# Substitutions in a nanobody against an Hpt domain-containing protein

Our target is an Hpt domain-containing protein from Alphaproteobacteria.

Here is the target sequence: MIHWQRVTELRGEVGAENFDDVVELFIEEVQEVLARLHDSPALGTLEQDLHFLKGGALSLGFNGFGDLCQAGERQSAAGQAAAVDIDAIIRAFETSRDAFQAGLADRL

And here is the starting nanobody, our first template: EVQLVESGGGLVQPGRSLTLSCAASGFTGWLLVMGWYRQAPGKQRELVAAIWGGSTKYADSVKGRFTISRDNAKNSIYLQMNSLRPEDTALYYCAALDGSSDSFYWGQGTQVTVSS

Predicted structure:
């Protein structure tokens, strides 16, 4: 689920000519964090990692992915970090990234 | 509210170096992305460099010459500008995305002038 009104707002704020670089920076950083969470989970930092991912996700209108990050953040804050479904969060990002890139091409 | 204060601008000769600083305050959450933009007279504001977590991006025109860095303890970012050229002359703005408000914030800018 992509919130395209927020995507448009961000594009206006950073400038249309700079938007692709900002998007690329976001996608690269999310992929790095998710890869670390998948390969070397650190339950002690999971709340902070999901909080970071949530903020980036909502700022770019990745609302579906952002909502799962928020749910995992809440689970981690409640002492239930081991119950967070990292694979579901990764799948939600990949689905959202693909939808975003397909929809962005239609709006170029 | 969020305040971004740039410093370090000035008049320099071509080929010289300059370091810009930006200090952030007044935020209630955390700053997701911080960056430097510049605007020359009569031109649109363009991204110069940005840092988001551990990832960085640079405009093609400054790659290899400029370096962005971040000091989270001081909530500050820096732009090291080497091999300055007259076309780098611009008003340089610090910008930040606050993760709690989902809005970009802009500083007032610091002038960099590269001239003989």

Every structure and outcome we discuss comes from computation, and none has been measured by experiment.

## Design 1: F104N

We begin in the binder's CDR3 loop with F104N, replacing a phenylalanine that rests against target E13 and V14. The prediction flags a possible affinity loss, so we keep the template. The variant has no reliable pose to inspect, but a small polar amide probably covers the hydrophobic V14 less well than the ring does.

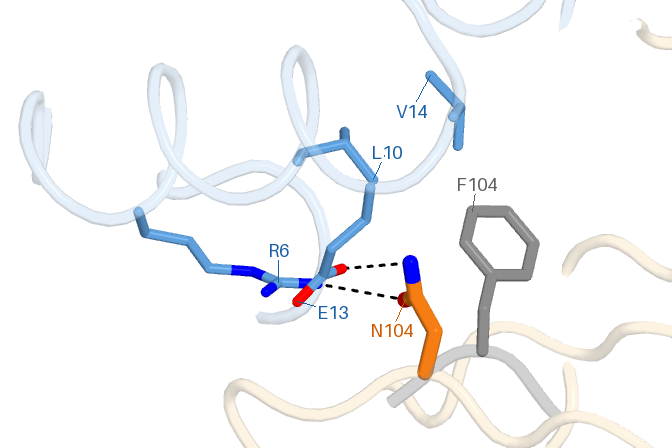
F104N is shown near target E13 and V14, with the old side chain gray, the new one orange and target residues blue. The close-ups each come from a single predicted structure, whose polar contacts are dashed; some don't hold up in repeat predictions, and the text doesn't count them.

## Design 2: W52R

Over in CDR2, W52R replaces a tryptophan nestled among target L25, F26, E29, F52 and G56. When introduced into this binder, it is predicted to impair binding severely, and we set it aside. The arginine cannot be placed with confidence. You might expect it to pair with E29, but this patch is mostly nonpolar, and burying a charge there is likely costly.

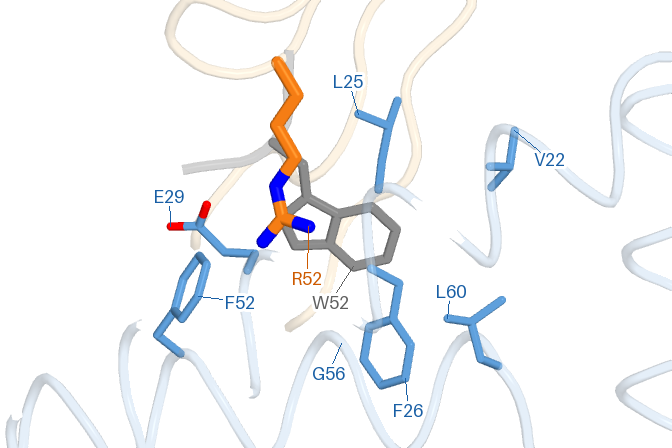
W52R appears among target L25, F26, E29, F52 and G56.

## Design 3: F104R

F104R puts arginine in place of the binder's ring on target E13 and V14. Now, when it comes to this substitution, predicted binding gets much worse, and the template stands. No dependable pose emerges. Presumably any attraction to E13 fails to repay the loss of hydrophobic packing on V14.

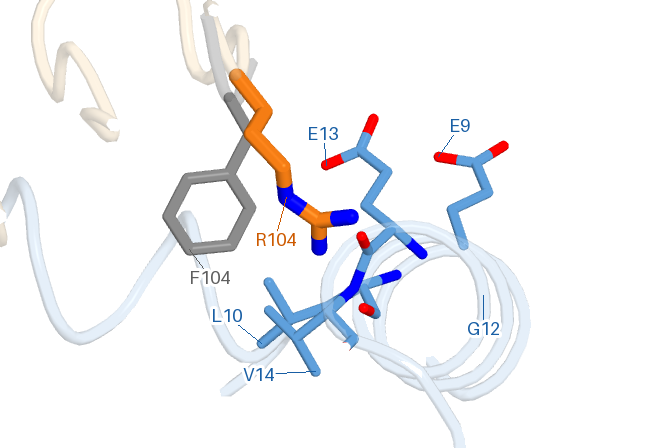
F104R is laid onto the template's pose beside target L10, E13 and V14.

## Design 4: T56N and S103M

Here we pair T56N in CDR2 with S103M in CDR3. The threonine only grazes target L25, as the serine does target E13. In comparison to the template, this binder shows essentially no change in predicted affinity, so neither substitution is kept. N56 still grazes L25, and M103 finds no lasting contact, which suggests both lie at the margin of the interface.

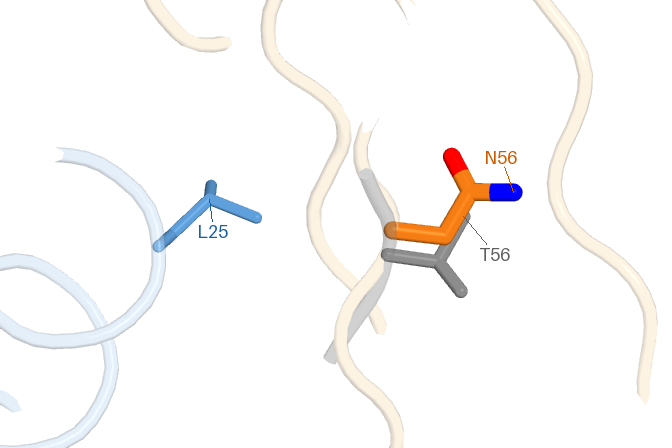
T56N is shown next to target L25.

## Design 5: W30L, V33F and F104K

Let's talk about W30L, V33F and F104K. In CDR1, W30 lies against target H51, F52 and G55, while V33 brushes target L25; in CDR3, F104 covers target E13 and V14. Together, the substitutions are predicted to hurt binding, and we drop them. We have no trustworthy pose and cannot divide the blame, although lysine at 104 echoes the arginine we just saw there.

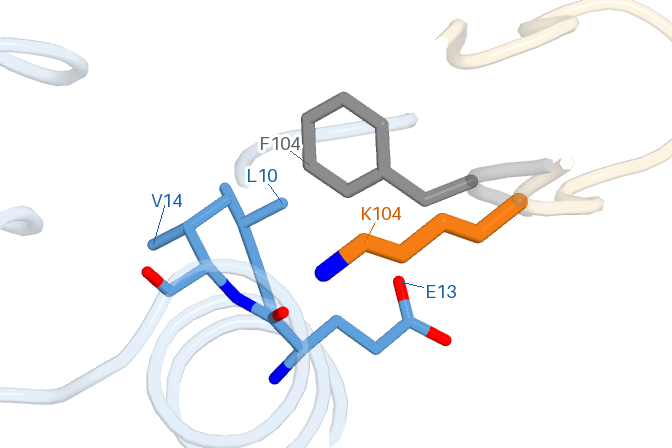
F104K is overlaid on the template's pose near target L10, E13 and V14.

## Design 6: I51F and K57L

I51F and K57L both fall in CDR2. I51 hardly reaches target L25, whereas K57 lies along target E24 and L25 and forms a salt bridge with E24. By prediction, the pair may render the binder far less potent at binding, so the template stays. The new pose is uncertain. Leucine cannot make that salt bridge, and a bulkier residue at 51 could also distort the loop.

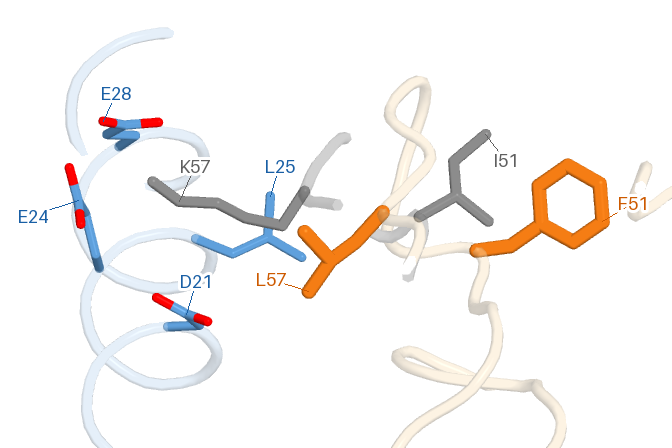
K57L and I51F are shown with target D21, E24, L25 and E28.

## Design 7: W30Q, W52T and G53K

Next come W30Q, W52T and G53K. Binder W30 contacts target H51, F52 and G55, W52 fills the patch around target L25 and F26, and G53 skims target E29 and F52. The flag on this trio is a predicted loss of affinity, and none is kept. Without a convincing pose, we can only suspect that removing two large rings sacrifices packing, or that the lysine fits poorly.

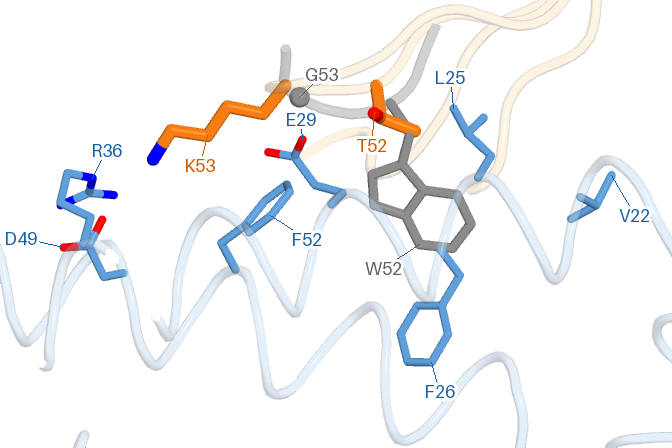
W52T and G53K are laid onto the template's pose near target L25, F26, E29 and F52.

## Design 8: W52I

W52I changes only the CDR2 tryptophan that meets target L25, F26, E29, F52 and G56. Introduced into this binder, it has about no effect on predicted binding, so we stay with the template.

Isoleucine retains the contacts with L25, F26 and E29. Elsewhere, binder Y37 gains a hydrogen bond to the backbone of target V14, while binder L32 leaves target G55. Set beside W52R, this suggests that hydrophobic character matters more here than sheer size.

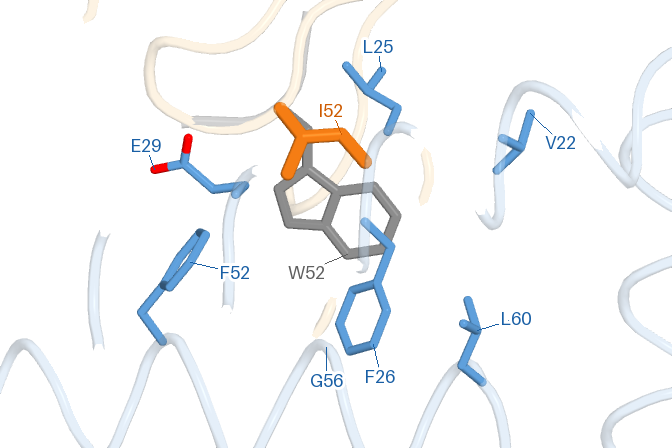
W52I appears among target L25, F26, E29, F52 and G56.

## Design 9: S55G and D102G

S55G and D102G remove two polar side chains. S55 in CDR2 makes hydrogen bonds to target E29, one involving backbone, and D102 in CDR3 makes one to target S59. When it comes to this pair, computed binding gets worse, and we keep neither. The modelled pose is unreliable, but glycine offers no side-chain hydrogen bonds and could loosen either loop.

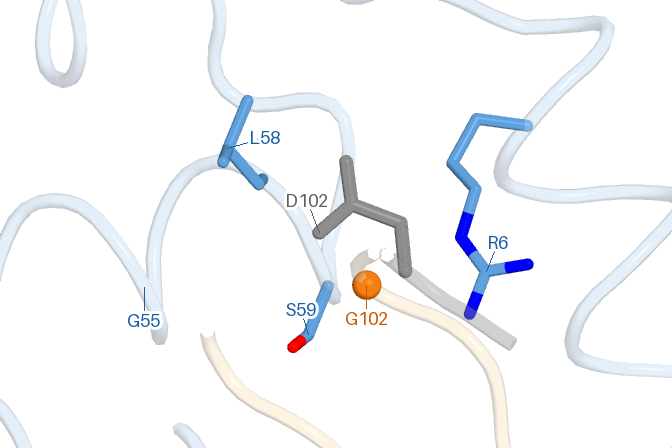
D102G is shown near target R6, G55, L58 and S59.

## Design 10: I51D and G54A

In CDR2 again, we have I51D and G54A. I51 makes only glancing contact with target L25, and G54 has a backbone hydrogen bond to target E29. Compared with the template, this binder shows a large loss of predicted affinity and goes no further. Its geometry is unresolved. Aspartate may disturb the nanobody's own packing, or alanine may strain a turn that suits glycine.

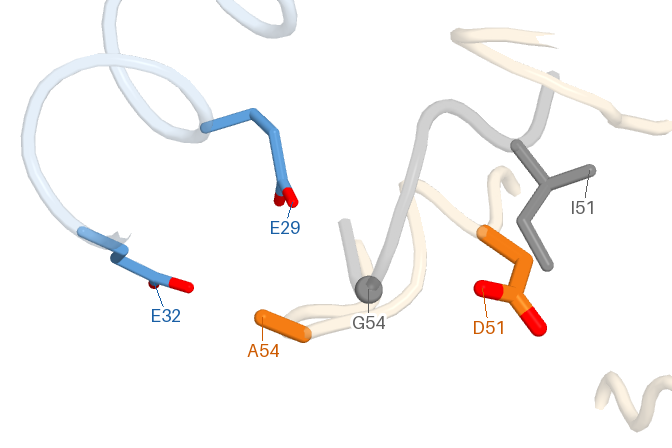
G54A and I51D are shown with target E29 and E32.

## Design 11: D102R

Let's talk about D102R, which reverses the charge of the CDR3 residue hydrogen-bonded to target S59. It is predicted to help binding, and this design becomes the template.

R102 now lies against target L58 and S59 and makes a backbone hydrogen bond with target R6. Framework Y37 also gains a hydrogen bond to the backbone of target V14. No salt bridge appears, so the benefit may come from arginine's reach and packing surface more than from its charge.

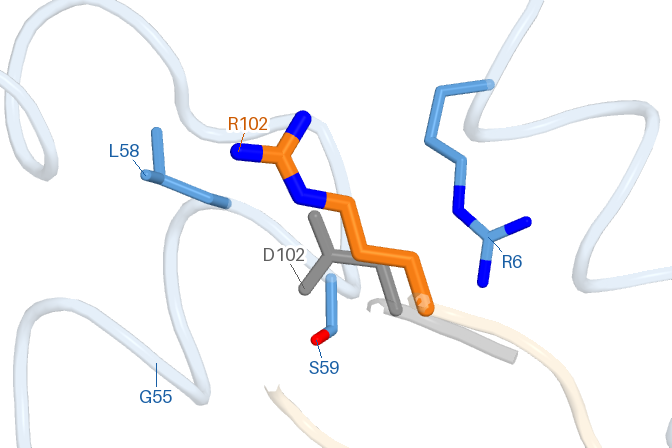
D102R appears beside target R6, G55, L58 and S59.

## Design 12: V33L

V33L adds one carbon to the CDR1 side chain that just brushes target L25. According to the prediction, it may render the binder more potent at binding, and we carry it forward.

Leucine settles against target V22 and L25, plausibly filling hydrophobic space that valine leaves open. Binder L32 gains contact with target F52, and binder W52 with target L60. Meanwhile, the framework gives up the Y37 hydrogen bond and the packing of L47 against target N18.

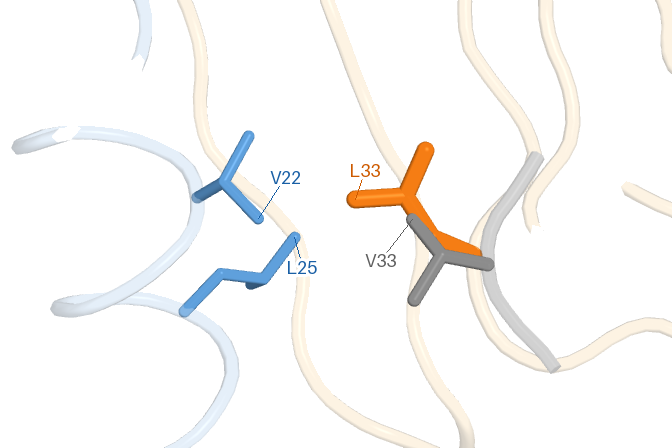
V33L is shown with target V22 and L25.

## Design 13: F104R

We revisit F104R in the updated template, where the phenylalanine rests on target V14. The prediction flags a large affinity loss, so phenylalanine stays. Again there is no credible pose. Seeing the same result in two backgrounds strengthens the inference that this position prefers a nonpolar side chain.

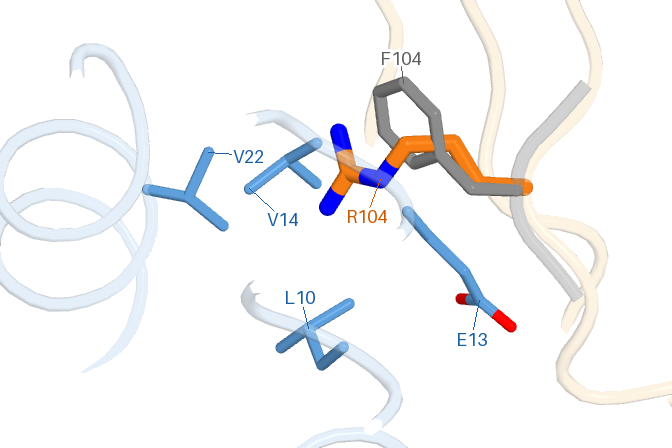
F104R is overlaid on the template's pose near target L10, E13, V14 and V22.

## Design 14: G99A

G99A adds a methyl group where CDR3 passes lightly over target G55 and S59. When introduced into this binder, it leaves predicted binding about the same and is not adopted. Alanine touches those residues just as lightly. Binder L32 picks up contact with target G56, apparently too little to matter.

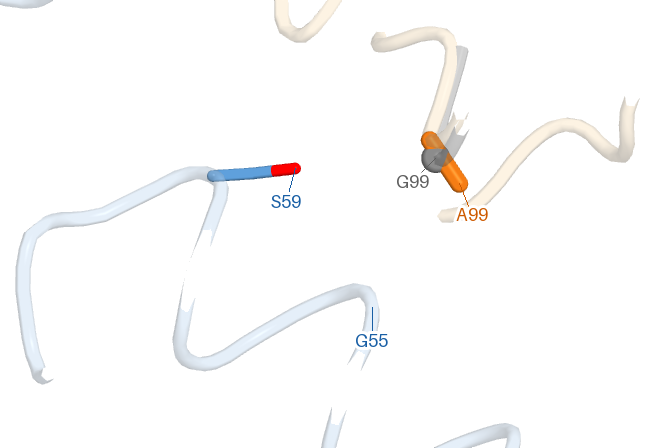
G99A appears beside target G55 and S59.

## Design 15: S103R

S103R replaces the CDR3 serine at the fringe of target E13. Now, with this substitution, predicted binding gets better, and we have a new template.

Arginine itself still only grazes E13 in this model, but binder W106 gains a hydrogen bond to that residue's backbone. Attraction between opposite charges may contribute, although the arginine's own contacts do not explain the gain.

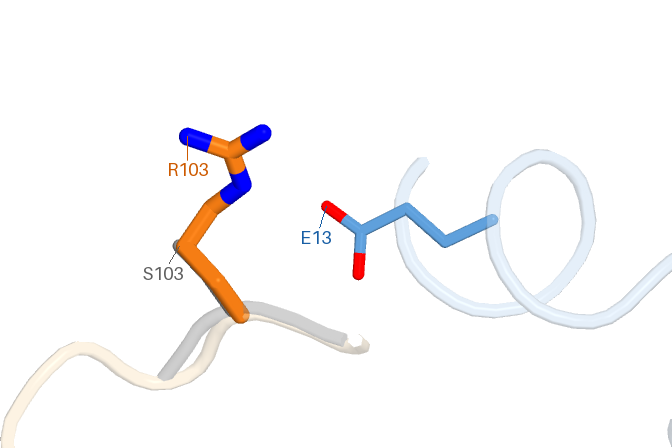
S103R is shown next to target E13.

## Design 16: G29D and W30I

G29D and W30I change neighbors in CDR1. G29 has no consistent target contact, and in this template W30 leans on target H51. In comparison to the template, the binder carrying both shows a gain in predicted affinity, so both go forward.

D29 packs against H51 and hydrogen-bonds to it, while I30 meets target F52. That looks like a useful division of labor, with a polar partner for histidine and a nonpolar one for phenylalanine, but we cannot credit either substitution alone.

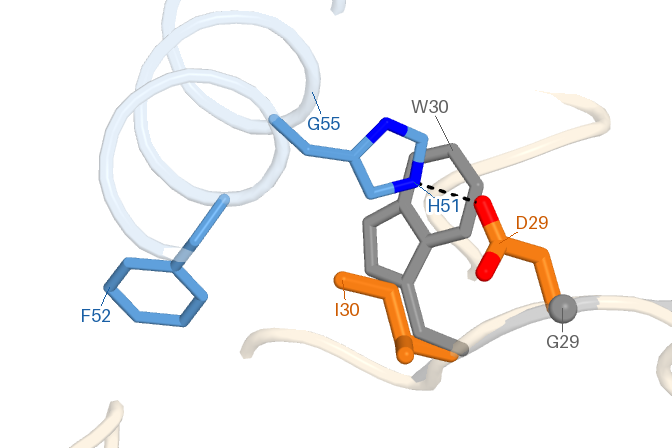
W30I and G29D are shown with target H51, F52 and G55.

## Design 17: G53N

Let's turn to G53N, at the CDR2 glycine that skims target E29 and F52. It is predicted to hurt binding, so we keep glycine.

Asparagine does pack against E29 and hydrogen-bond to it. However, binder G54 loses its backbone hydrogen bond to that same glutamate, and framework Q44 loses contact with target E17. The new interaction seems to displace more valuable ones.

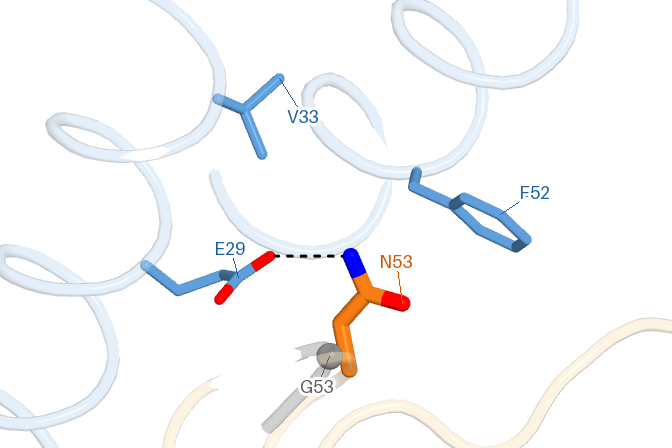
G53N appears near target E29, V33 and F52.

## Design 18: W52F, R103E and F104L

This design combines W52F, R103E and F104L. Binder W52 contacts target L25, F26, E29, F52, G56 and L60. In the current template, R103 forms a salt bridge with target E13 but sits near the like charge of target R6. F104 rests on target V14 and has a backbone hydrogen bond to E13. Together, the prediction says, these substitutions may render the binder more potent at binding, and all three enter the template.

Binder F52 keeps target L25, F26, E29 and F52, L104 covers E13 and V14, and E103 scarcely reaches E13. Binder L33 shifts from target L25 to F26, and binder I30 loses target F52. In the framework, Y37 trades packing on target N18 for its hydrogen bond to V14, while L47 returns to N18. Keeping 52 and 104 hydrophobic while easing repulsion near R6 may explain the result, but we cannot separate the contributions.

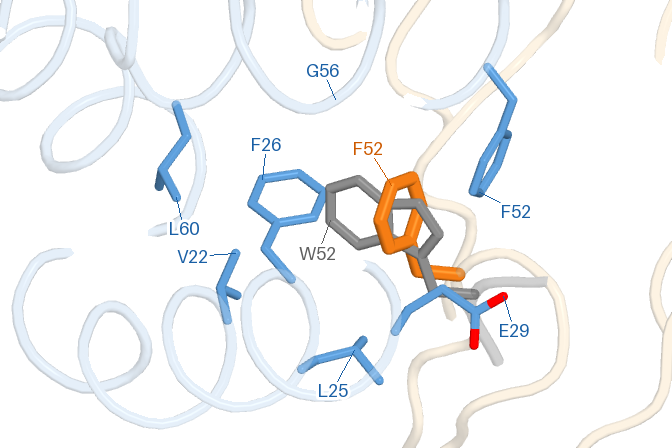
W52F is shown among target L25, F26, E29, F52, G56 and L60.

## Design 19: E103T

E103T removes the charge from the CDR3 residue lightly touching target E13. The prediction flags this as possibly neutral for affinity, and the template is unchanged. Threonine makes the same faint contact, which suggests that a negative charge is not needed here.

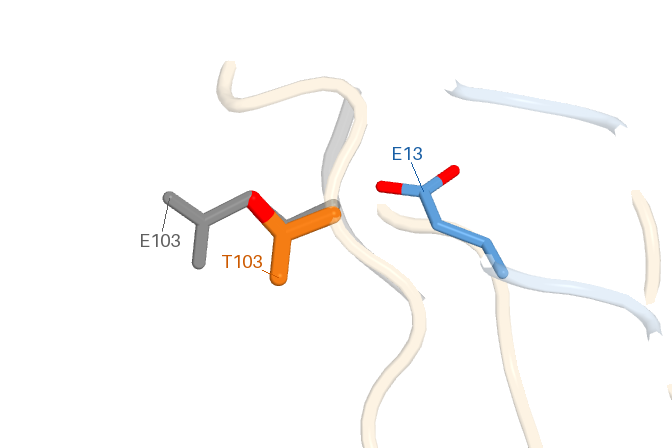
E103T appears beside target E13.

## What this target wants from a binder

The best overall is design 18, predicted to bind far better than the start. It carries G29D, W30I, V33L, W52F, D102R, R103E and F104L.

Here is its sequence: EVQLVESGGGLVQPGRSLTLSCAASGFTDILLLMGWYRQAPGKQRELVAAIFGGSTKYADSVKGRFTISRDNAKNSIYLQMNSLRPEDTALYYCAALDGSSRELYWGQGTQVTVSS

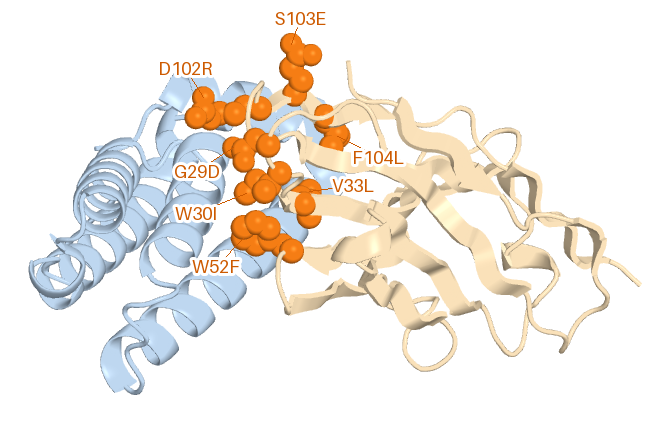
The whole final complex shows the target in pale blue and the binder in pale orange, with side chains that differ from the start as orange spheres.

So what do the predictions favor? In this confidently modelled interface, hydrophobic side chains cover the target's helices. Binder position 52 sits on target L25, F26, E29 and F52, and it accepts phenylalanine, tryptophan or isoleucine. Leucine at 33 reaches target V22 and F26, leucine at 32 meets target F52 and G55, and leucine or phenylalanine at 104 covers target V14.

Around these, the predictions favor well-placed polar partners: binder D29 for target H51, binder G54 and S55 for target E29, and binder K57 for target E24. At 102 they prefer a long arginine lying across target L58 and S59. The framework takes part too, with Y37 at target V14 and L47 at target N18, while binder position 103 tolerates varied chemistry.

What should we avoid in the binder? The predictions disfavor arginine at 52, arginine or asparagine at 104, and asparagine in place of G53. Be cautious also with I51, G54, S55 and K57, remembering that their predicted losses come only from combined substitutions.